Target: Type II secretion system protein, from Loktanella sp. IMCC34160

Target sequence: MVVALMPALIGAARGPQERLRALERAEFARSFFDQAEVLGAFAATEGTYEDRFHYTLAASDQPSAGPSRFDSLVALTRLDMTVEDQVYGGRDSFTRVIAHER

Starting binder sequence: SEEDDFKALMALMARLVKQLERMLEAIDNGNPGFTHFNRAELEEAYDALSKVFDANRDDDDDDEDAIETILETILKVLRFLRKAREEEQEAAAA

Modelled complex:
Amino acid sequence: MVVALMPALIGAARGPQERLRALERAEFARSFFDQAEVLGAFAATEGTYEDRFHYTLAASDQPSAGPSRFDSLVALTRLDMTVEDQVYGGRDSFTRVIAHER
Amino acid sequence: SEEDDFKALMALMARLVKQLERMLEAIDNGNPGFTHFNRAELEEAYDALSKVFDANRDDDDDDEDAIETILETILKVLRFLRKAREEEQEAAAA
Repeated sequence: MVVALMPALIGAARGPQERLRALERAEFARSFFDQAEVLGAFAATEGTYEDRFHYTLAASDQPSAGPSRFDSLVALTRLDMTVEDQVYGGRDSFTRVIAHER
Repeated sequence: SEEDDFKALMALMARLVKQLERMLEAIDNGNPGFTHFNRAELEEAYDALSKVFDANRDDDDDDEDAIETILETILKVLRFLRKAREEEQEAAAA
């Protein structure tokens, strides 16, 4: 009886921590994307932030679904990012599309 | 079609409004790479773009004059952003 109850109690305590870790990975990615937008840094890169978040960034042209006359004037760059928490574990992928002058 | 062009530009404008909003927020949060960034000019661009977006948001008037005005507004903002980024990078390198 006791053995069957302990996994449920441990699982309940892990849920909020796992949600917190996921939020931390997402917030790192959001901050990184926001910085890239401000600085116009739309190139592939890789690194580790504060010995914790290992990230990779891929940059590619986003095809426009709209009329071709906009394609010569405005570029959409797709940023694909992976974030791995090397301290607490966990890995997520994030995507953002940034508009800029071609 | 003009309708398709209008919808594409409205979607692009909505994306750019969010981009500017995020940039202002990042500056306000004290990101250390932006000490020379001109927040007032960025906010002016945001306000101008938001005004055009709001004026057209619920409008189905998709004639070519509206399309050209929206496109010109988008390009003006993007050119401003490129110039502002170049100035920030130059200042940081000094």

The structures here, and every verdict on whether a substitution helps, hurts or leaves binding alone, come from computation, not from experiment.

## Glu25, Glu64 and Glu68

Q: In the starting template, the binder's Glu25 forms a salt bridge with the target's Arg30, and Glu64 forms one with the target's Arg69. Glu68 has no lasting contact. Does the binder bind the target better with glutamate 25 to isoleucine, glutamate 64 to glutamine and glutamate 68 to histidine?

A: No, predicted binding is much worse, so the template stays. The model finds no dependable placement for this variant, leaving no new contacts to read. The changes remove negative charge facing two target arginines, which may contribute, but the three substitutions can't be separated.

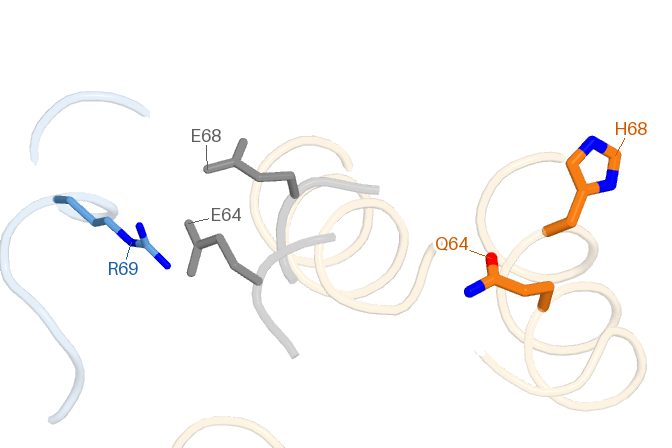
Glutamate 64 to glutamine and glutamate 68 to histidine, laid onto the earlier design's pose near the target's Arg69, with old side chains gray, new ones orange and target residues blue. Each close-up shows one of several predicted models, with close polar atoms joined by dashes; the text goes by what most predictions agree on, which may be fewer bonds.

## Gln19

Q: The binder's Gln19, on its first helix, lies against the target's Glu37, Ile98 and Ala99 and hydrogen-bonds to the backbone of Ala99. Would glutamine 19 to asparagine be a step backward for this binder?

A: Yes, binding is predicted to worsen, and the template is kept. The variant's pose is too uncertain to show what Asn19 touches. Asparagine carries the same amide on a shorter side chain, so it probably struggles to cover the same ground.

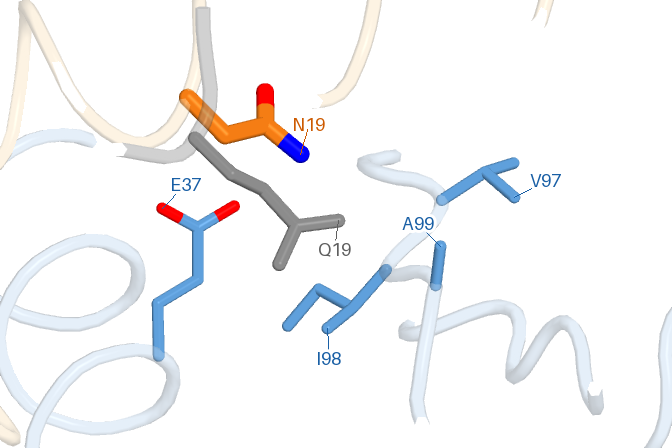
Glutamine 19 to asparagine, laid onto the earlier design's pose, with the target's Glu37, Val97, Ile98 and Ala99.

## Arg15

Q: One helical turn before Gln19, the binder's Arg15 rests on the target's Val97. I wonder if you could help me understand the effect of arginine 15 to glutamate on how well the binder recognises the target.

A: Recognition is predicted to improve, and this variant becomes the template. Glu15 now touches the target's Leu76 as well as Val97. Nearby, the binder's Asp5 gains hydrogen bonds to the target's Ser68 and the backbone of Arg69, while Glu25 loses its salt bridge with Arg30. Removing a positive charge may help here, though the contacts don't settle why.

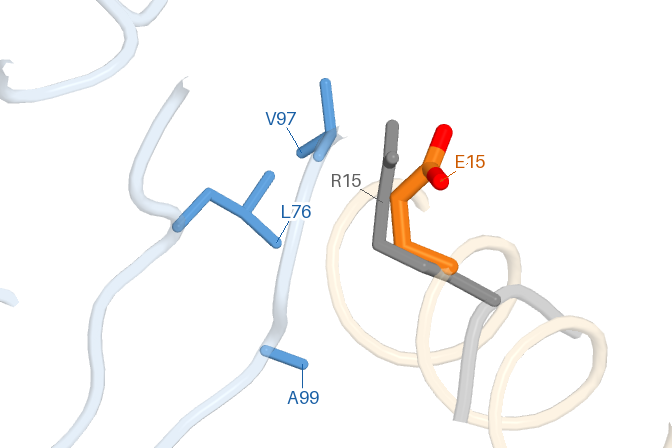
Arginine 15 to glutamate, with the target's Leu76, Val97 and Ala99.

## Ala8, Glu15 and Gln19

Q: In the template, the binder's Ala8 only grazes the target's Ser68, Glu15 lies on Leu76 and Val97, and Gln19 lies on Ile98 and Ala99 while hydrogen-bonding to the backbone of Ala99. Does the binder bind the target better with alanine 8 to lysine, glutamate 15 to leucine and glutamine 19 to serine?

A: No, predicted binding is worse, and the template stands. Leu15 keeps Val97 but not Leu76. Ser19 hydrogen-bonds to Glu37 but gives up Ile98 and Ala99, and Asp5 loses its hydrogen bonds to Ser68 and the Arg69 backbone. Serine's small size could explain the loss at position 19, but the combined result can't be pinned on one substitution.

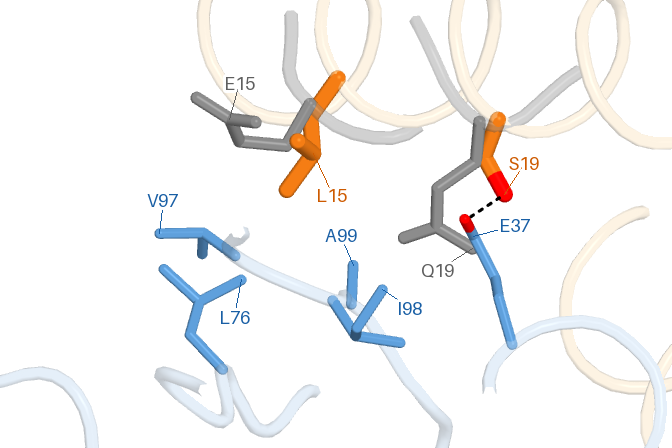
Glutamate 15 to leucine and glutamine 19 to serine, with the target's Glu37, Leu76, Val97, Ile98 and Ala99.

## Gln19, Leu71 and Arg82

Q: Gln19 has the contacts just described. On the binder's third helix, Leu71 sits against the target's Phe70 and Arg82 forms a salt bridge with Glu101. Would glutamine 19 to arginine, leucine 71 to tryptophan and arginine 82 to histidine be a step backward for this binder?

A: Yes, binding is predicted to worsen greatly, so the template is unchanged. No trustworthy pose emerges, and the new contacts are unknown. Histidine is a less dependable positive partner for Glu101 than arginine, but tryptophan's bulk or the added charge at position 19 could matter just as much.

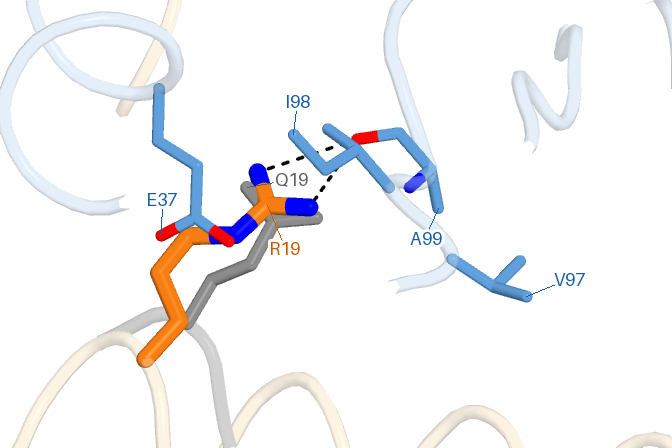
Glutamine 19 to arginine, with the target's Glu37, Val97, Ile98 and Ala99.

## Asp5, Leu12 and Leu75

Q: The binder's Asp5 pairs with the target's Arg69, hydrogen-bonds to Ser68 and the Arg69 backbone, and touches Phe70. Leu12 lies among Val74, Ala75, Leu76 and Ala99, and Leu75 rests on Glu101. I wonder if you could help me understand the effect of aspartate 5 to lysine, leucine 12 to serine and leucine 75 to glutamate on how well the binder recognises the target.

A: Recognition is predicted to suffer badly, and the template remains. The model can't place the variant reliably. Lysine near Arg69 and glutamate near Glu101 would each set like charges together, a plausible cost, but the three effects are not isolated.

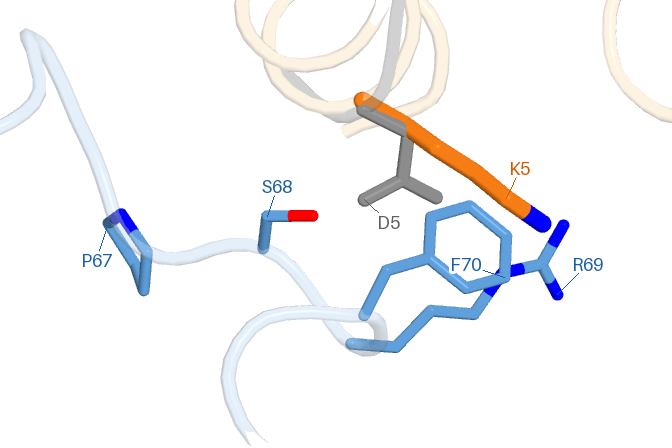
Aspartate 5 to lysine, laid onto the earlier design's pose, with the target's Pro67, Ser68, Arg69 and Phe70.

## Phe34 and Leu78

Q: The binder's Phe34, in a loop, rests on the target's Val38. Leu78, on the third helix, lies against His100 and Glu101. Does the binder bind the target better with phenylalanine 34 to isoleucine and leucine 78 to phenylalanine?

A: Yes, predicted binding is better, and this variant is the new template. Ile34 still meets Val38, while Phe78 keeps its old neighbours and adds Val74 and Ala99. The binder's Arg79 loses its salt bridge with Glu101. The larger aromatic side chain probably covers more nonpolar surface, though the two substitutions were not tested apart.

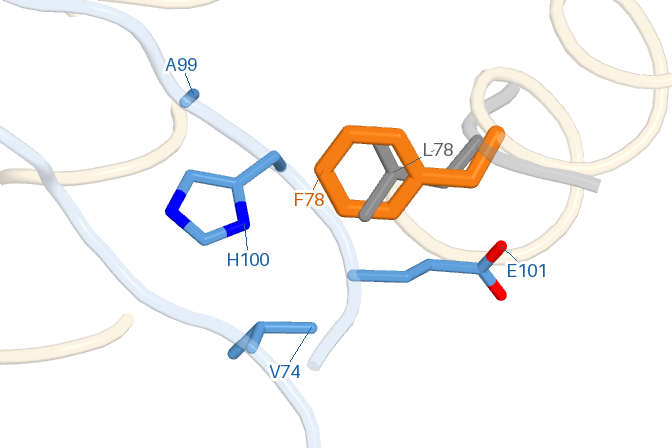
Leucine 78 to phenylalanine, with the target's Val74, Ala99, His100 and Glu101.

## Leu81

Q: The binder's Leu81, on the third helix, makes no lasting contact with the target. Would leucine 81 to isoleucine be a step backward for this binder?

A: No, the prediction is more like standing still, and the template is retained. Ile81 has no lasting target contact either. Swapping one nonpolar side chain for another of equal size, away from the target, likely gives binding little reason to change.

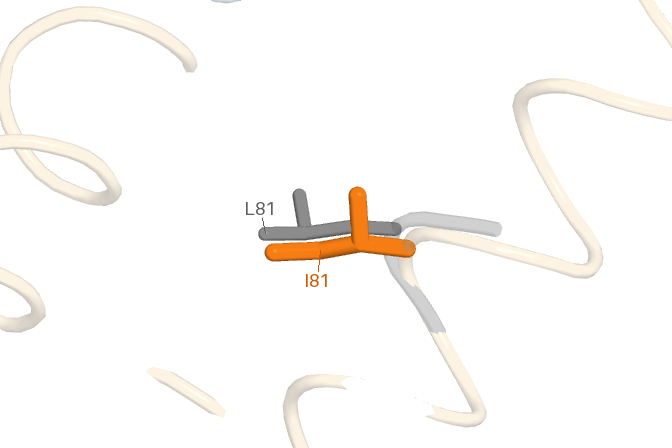
Leucine 81 to isoleucine, with no target residue close enough to be drawn.

## Leu12

Q: Leu12 of the binder still sits among the target's Val74, Ala75, Leu76 and Ala99. I wonder if you could help me understand the effect of leucine 12 to lysine on how well the binder recognises the target.

A: Recognition is predicted to suffer badly, so the template doesn't change. No reliable pose is available for Lys12. The likely reason is that a charged side chain is poorly suited to such nonpolar surroundings, and here the substitution stands alone.

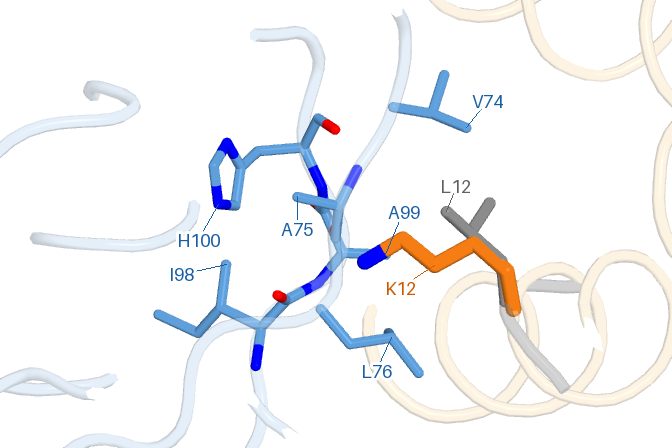
Leucine 12 to lysine, laid onto the earlier design's pose, with the target's Val74, Ala75, Leu76, Ile98, Ala99 and His100.

## Ile67

Q: The binder's Ile67, on the third helix, rests on the target's Phe70. Does the binder bind the target better with isoleucine 67 to valine?

A: No, predicted binding is about the same, and the template is kept. Val67 still meets Phe70. Valine is slightly smaller but equally nonpolar, which probably preserves the character of the contact.

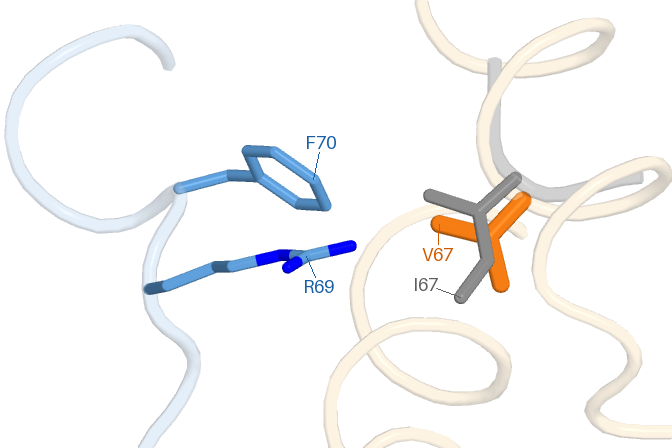
Isoleucine 67 to valine, with the target's Arg69 and Phe70.

## Arg22

Q: The binder's Arg22, on the first helix, forms a salt bridge with the target's Glu37. It also lies against Arg96, despite their like charges. Would arginine 22 to lysine be a step backward for this binder?

A: Yes, binding is predicted to worsen, and the template holds its place. Lys22 loses the Glu37 salt bridge but remains near Arg96. The positive charge is retained, so the likely problem is that lysine keeps the repulsion without the compensating attraction.

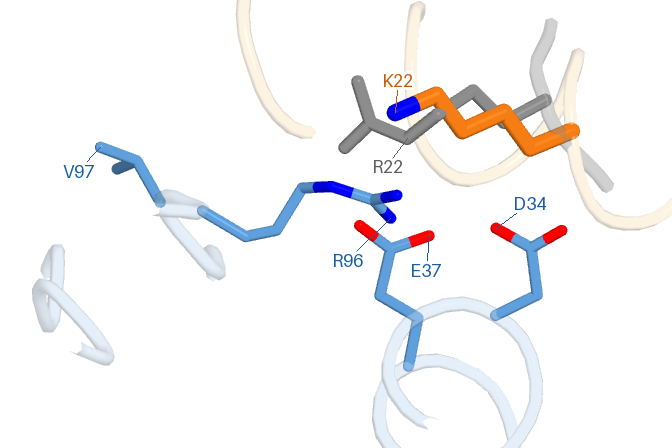
Arginine 22 to lysine, with the target's Asp34, Glu37, Arg96 and Val97.

## Glu15 and Phe37

Q: The binder's Glu15 touches the target's Leu76 and Val97, while Phe37, in a loop, only brushes Val38. I wonder if you could help me understand the effect of glutamate 15 to leucine and phenylalanine 37 to proline on how well the binder recognises the target.

A: Recognition is predicted to suffer badly, leaving the template in place. Leu15 keeps only Val97, Pro37 has no lasting contact, and Asp5 again loses its hydrogen bonds to Ser68 and the Arg69 backbone. Losing the aromatic ring at position 37 may hurt, but this pairing doesn't isolate it.

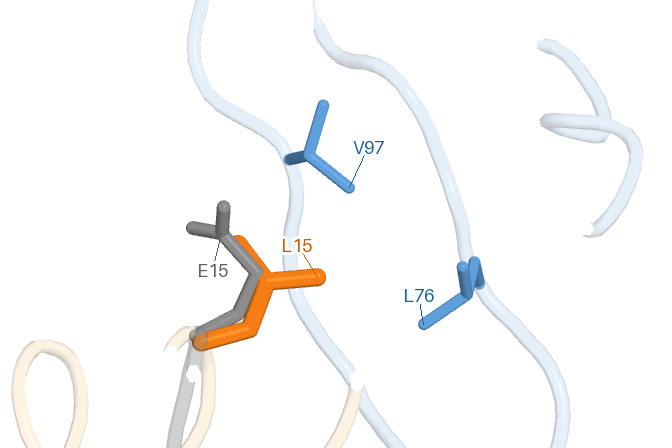
Glutamate 15 to leucine, with the target's Leu76 and Val97.

## Met23, Asn31 and Ile67

Q: The binder's Met23 skims the target's Val38, Asn31 has no lasting contact, and Ile67 rests on Phe70. Does the binder bind the target better with methionine 23 to serine, asparagine 31 to glutamine and isoleucine 67 to glutamine?

A: No, predicted binding is about the same, and the template carries on. Gln31 hydrogen-bonds to the target's Ser31, side chain and backbone, and touches Gln35. Ser23 and Gln67 make only glancing contacts, and the binder's Glu64 loses its salt bridge with Arg69. Gains and losses may cancel out.

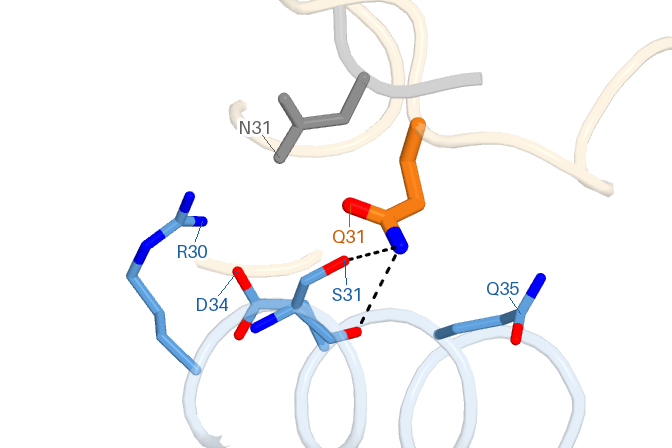
Asparagine 31 to glutamine, with the target's Arg30, Ser31, Asp34 and Gln35.

## Leu12, Gly33 and Leu71

Q: Leu12 lies among the target's Val74, Ala75, Leu76 and Ala99, Gly33 in the binder's loop just reaches Val38, and Leu71 rests on Phe70. Would leucine 12 to valine, glycine 33 to leucine and leucine 71 to isoleucine be a step backward for this binder?

A: No, it is a predicted step forward, and this variant becomes the template. Val12 retains only Leu76, Leu33 now covers Gln35, and Ile71 stays on Phe70. Leu33's added side chain may help, but the contacts don't show which substitution matters.

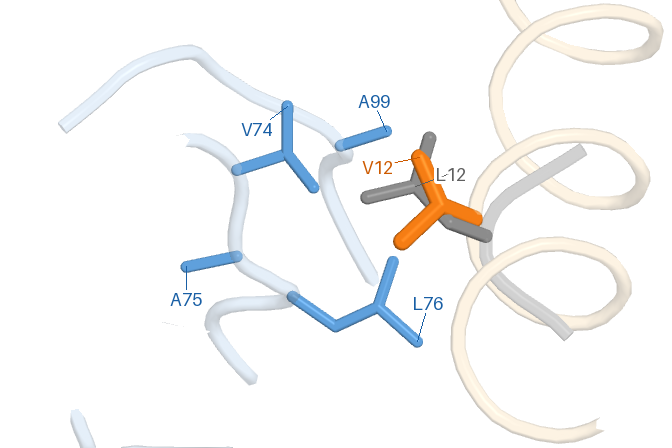
Leucine 12 to valine, with the target's Val74, Ala75, Leu76 and Ala99.

## Asp4

Q: Near the start of the binder's first helix, Asp4 lies against the target's Gly66. I wonder if you could help me understand the effect of aspartate 4 to asparagine on how well the binder recognises the target.

A: Recognition is predicted to look essentially the same, so the template is unchanged. Asn4 stays on Gly66 and adds a hydrogen bond to the backbone of Pro67. The negative charge seems dispensable here, and the extra bond brings no visible gain.

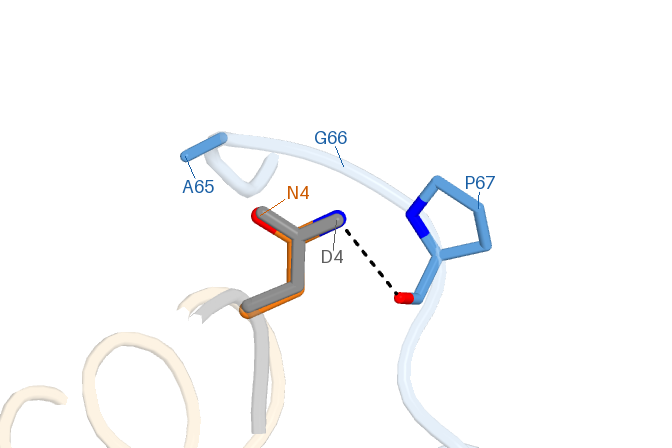
Aspartate 4 to asparagine, with the target's Ala65, Gly66 and Pro67.

## Glu15 and Ala26

Q: Glu15 touches the target's Leu76 and Val97, and Ala26, later on the same helix, has no lasting contact. Does the binder bind the target better with glutamate 15 to leucine and alanine 26 to asparagine?

A: No, predicted binding is about the same, and the template stays. Leu15 keeps Val97, and Asn26 hydrogen-bonds to the target's Asp34. Asp5 loses its hydrogen bonds to Ser68 and the Arg69 backbone, so new and lost polar contacts may offset each other.

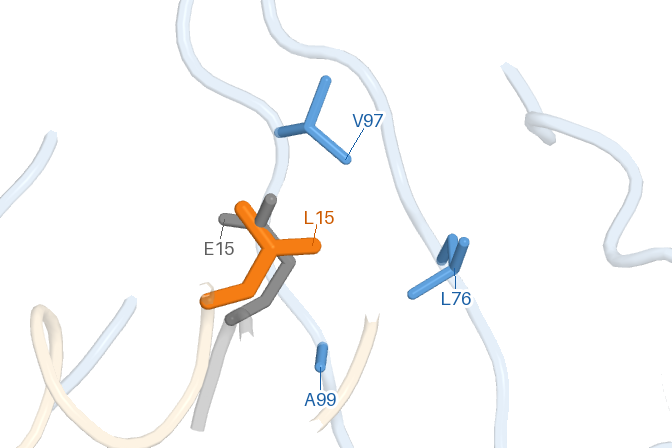
Glutamate 15 to leucine, with the target's Leu76, Val97 and Ala99.

## The final design

The best design is the variant with Val12, Leu33 and Ile71, which also carries Glu15, Ile34 and Phe78 from earlier rounds. It is predicted to bind far better than the starting design.

Final binder sequence: SEEDDFKALMAVMAELVKQLERMLEAIDNGNPLITHFNRAELEEAYDALSKVFDANRDDDDDDEDAIETIIETILKVFRFLRKAREEEQEAAAA

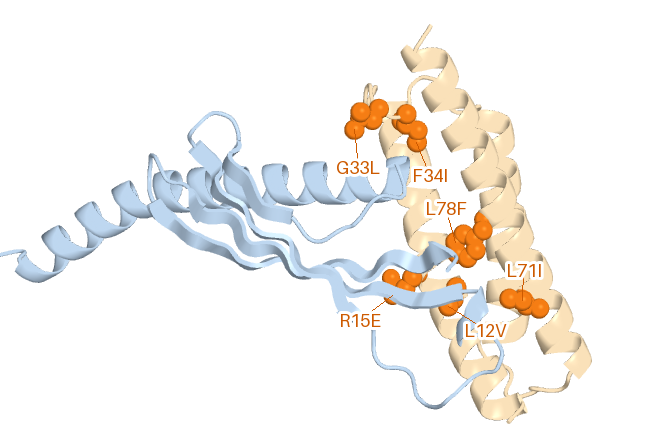
The whole final complex, with the target pale blue, the binder pale orange and the side chains that differ from the start shown as orange spheres.

## What this target wants from a binder

The predictions favor a nonpolar first-helix face. Position 12 should stay nonpolar: lysine alone is predicted to be very costly, while valine appears in the best design. Position 19 favors glutamine, since asparagine alone is predicted to be worse, and position 22 favors arginine, which can pair with the target's Glu37. At position 15, glutamate is preferred to arginine; leucine's results depend on its companions.

On the third helix, nonpolar side chains at 67 and 71 suit Phe70, though position 67 looks tolerant. Phenylalanine at 78 is promising but was tested only alongside another substitution. Acids at 5 and 64 fit Arg69, and arginine at 82 fits Glu101, yet those positions changed only in groups, so their individual worth is unproven.

The predictions advise against charge in the nonpolar patch around Leu76, and against shortening Gln19 or trading Arg22 for lysine. Proline at 37 also deserves caution, with its separate effect still unknown.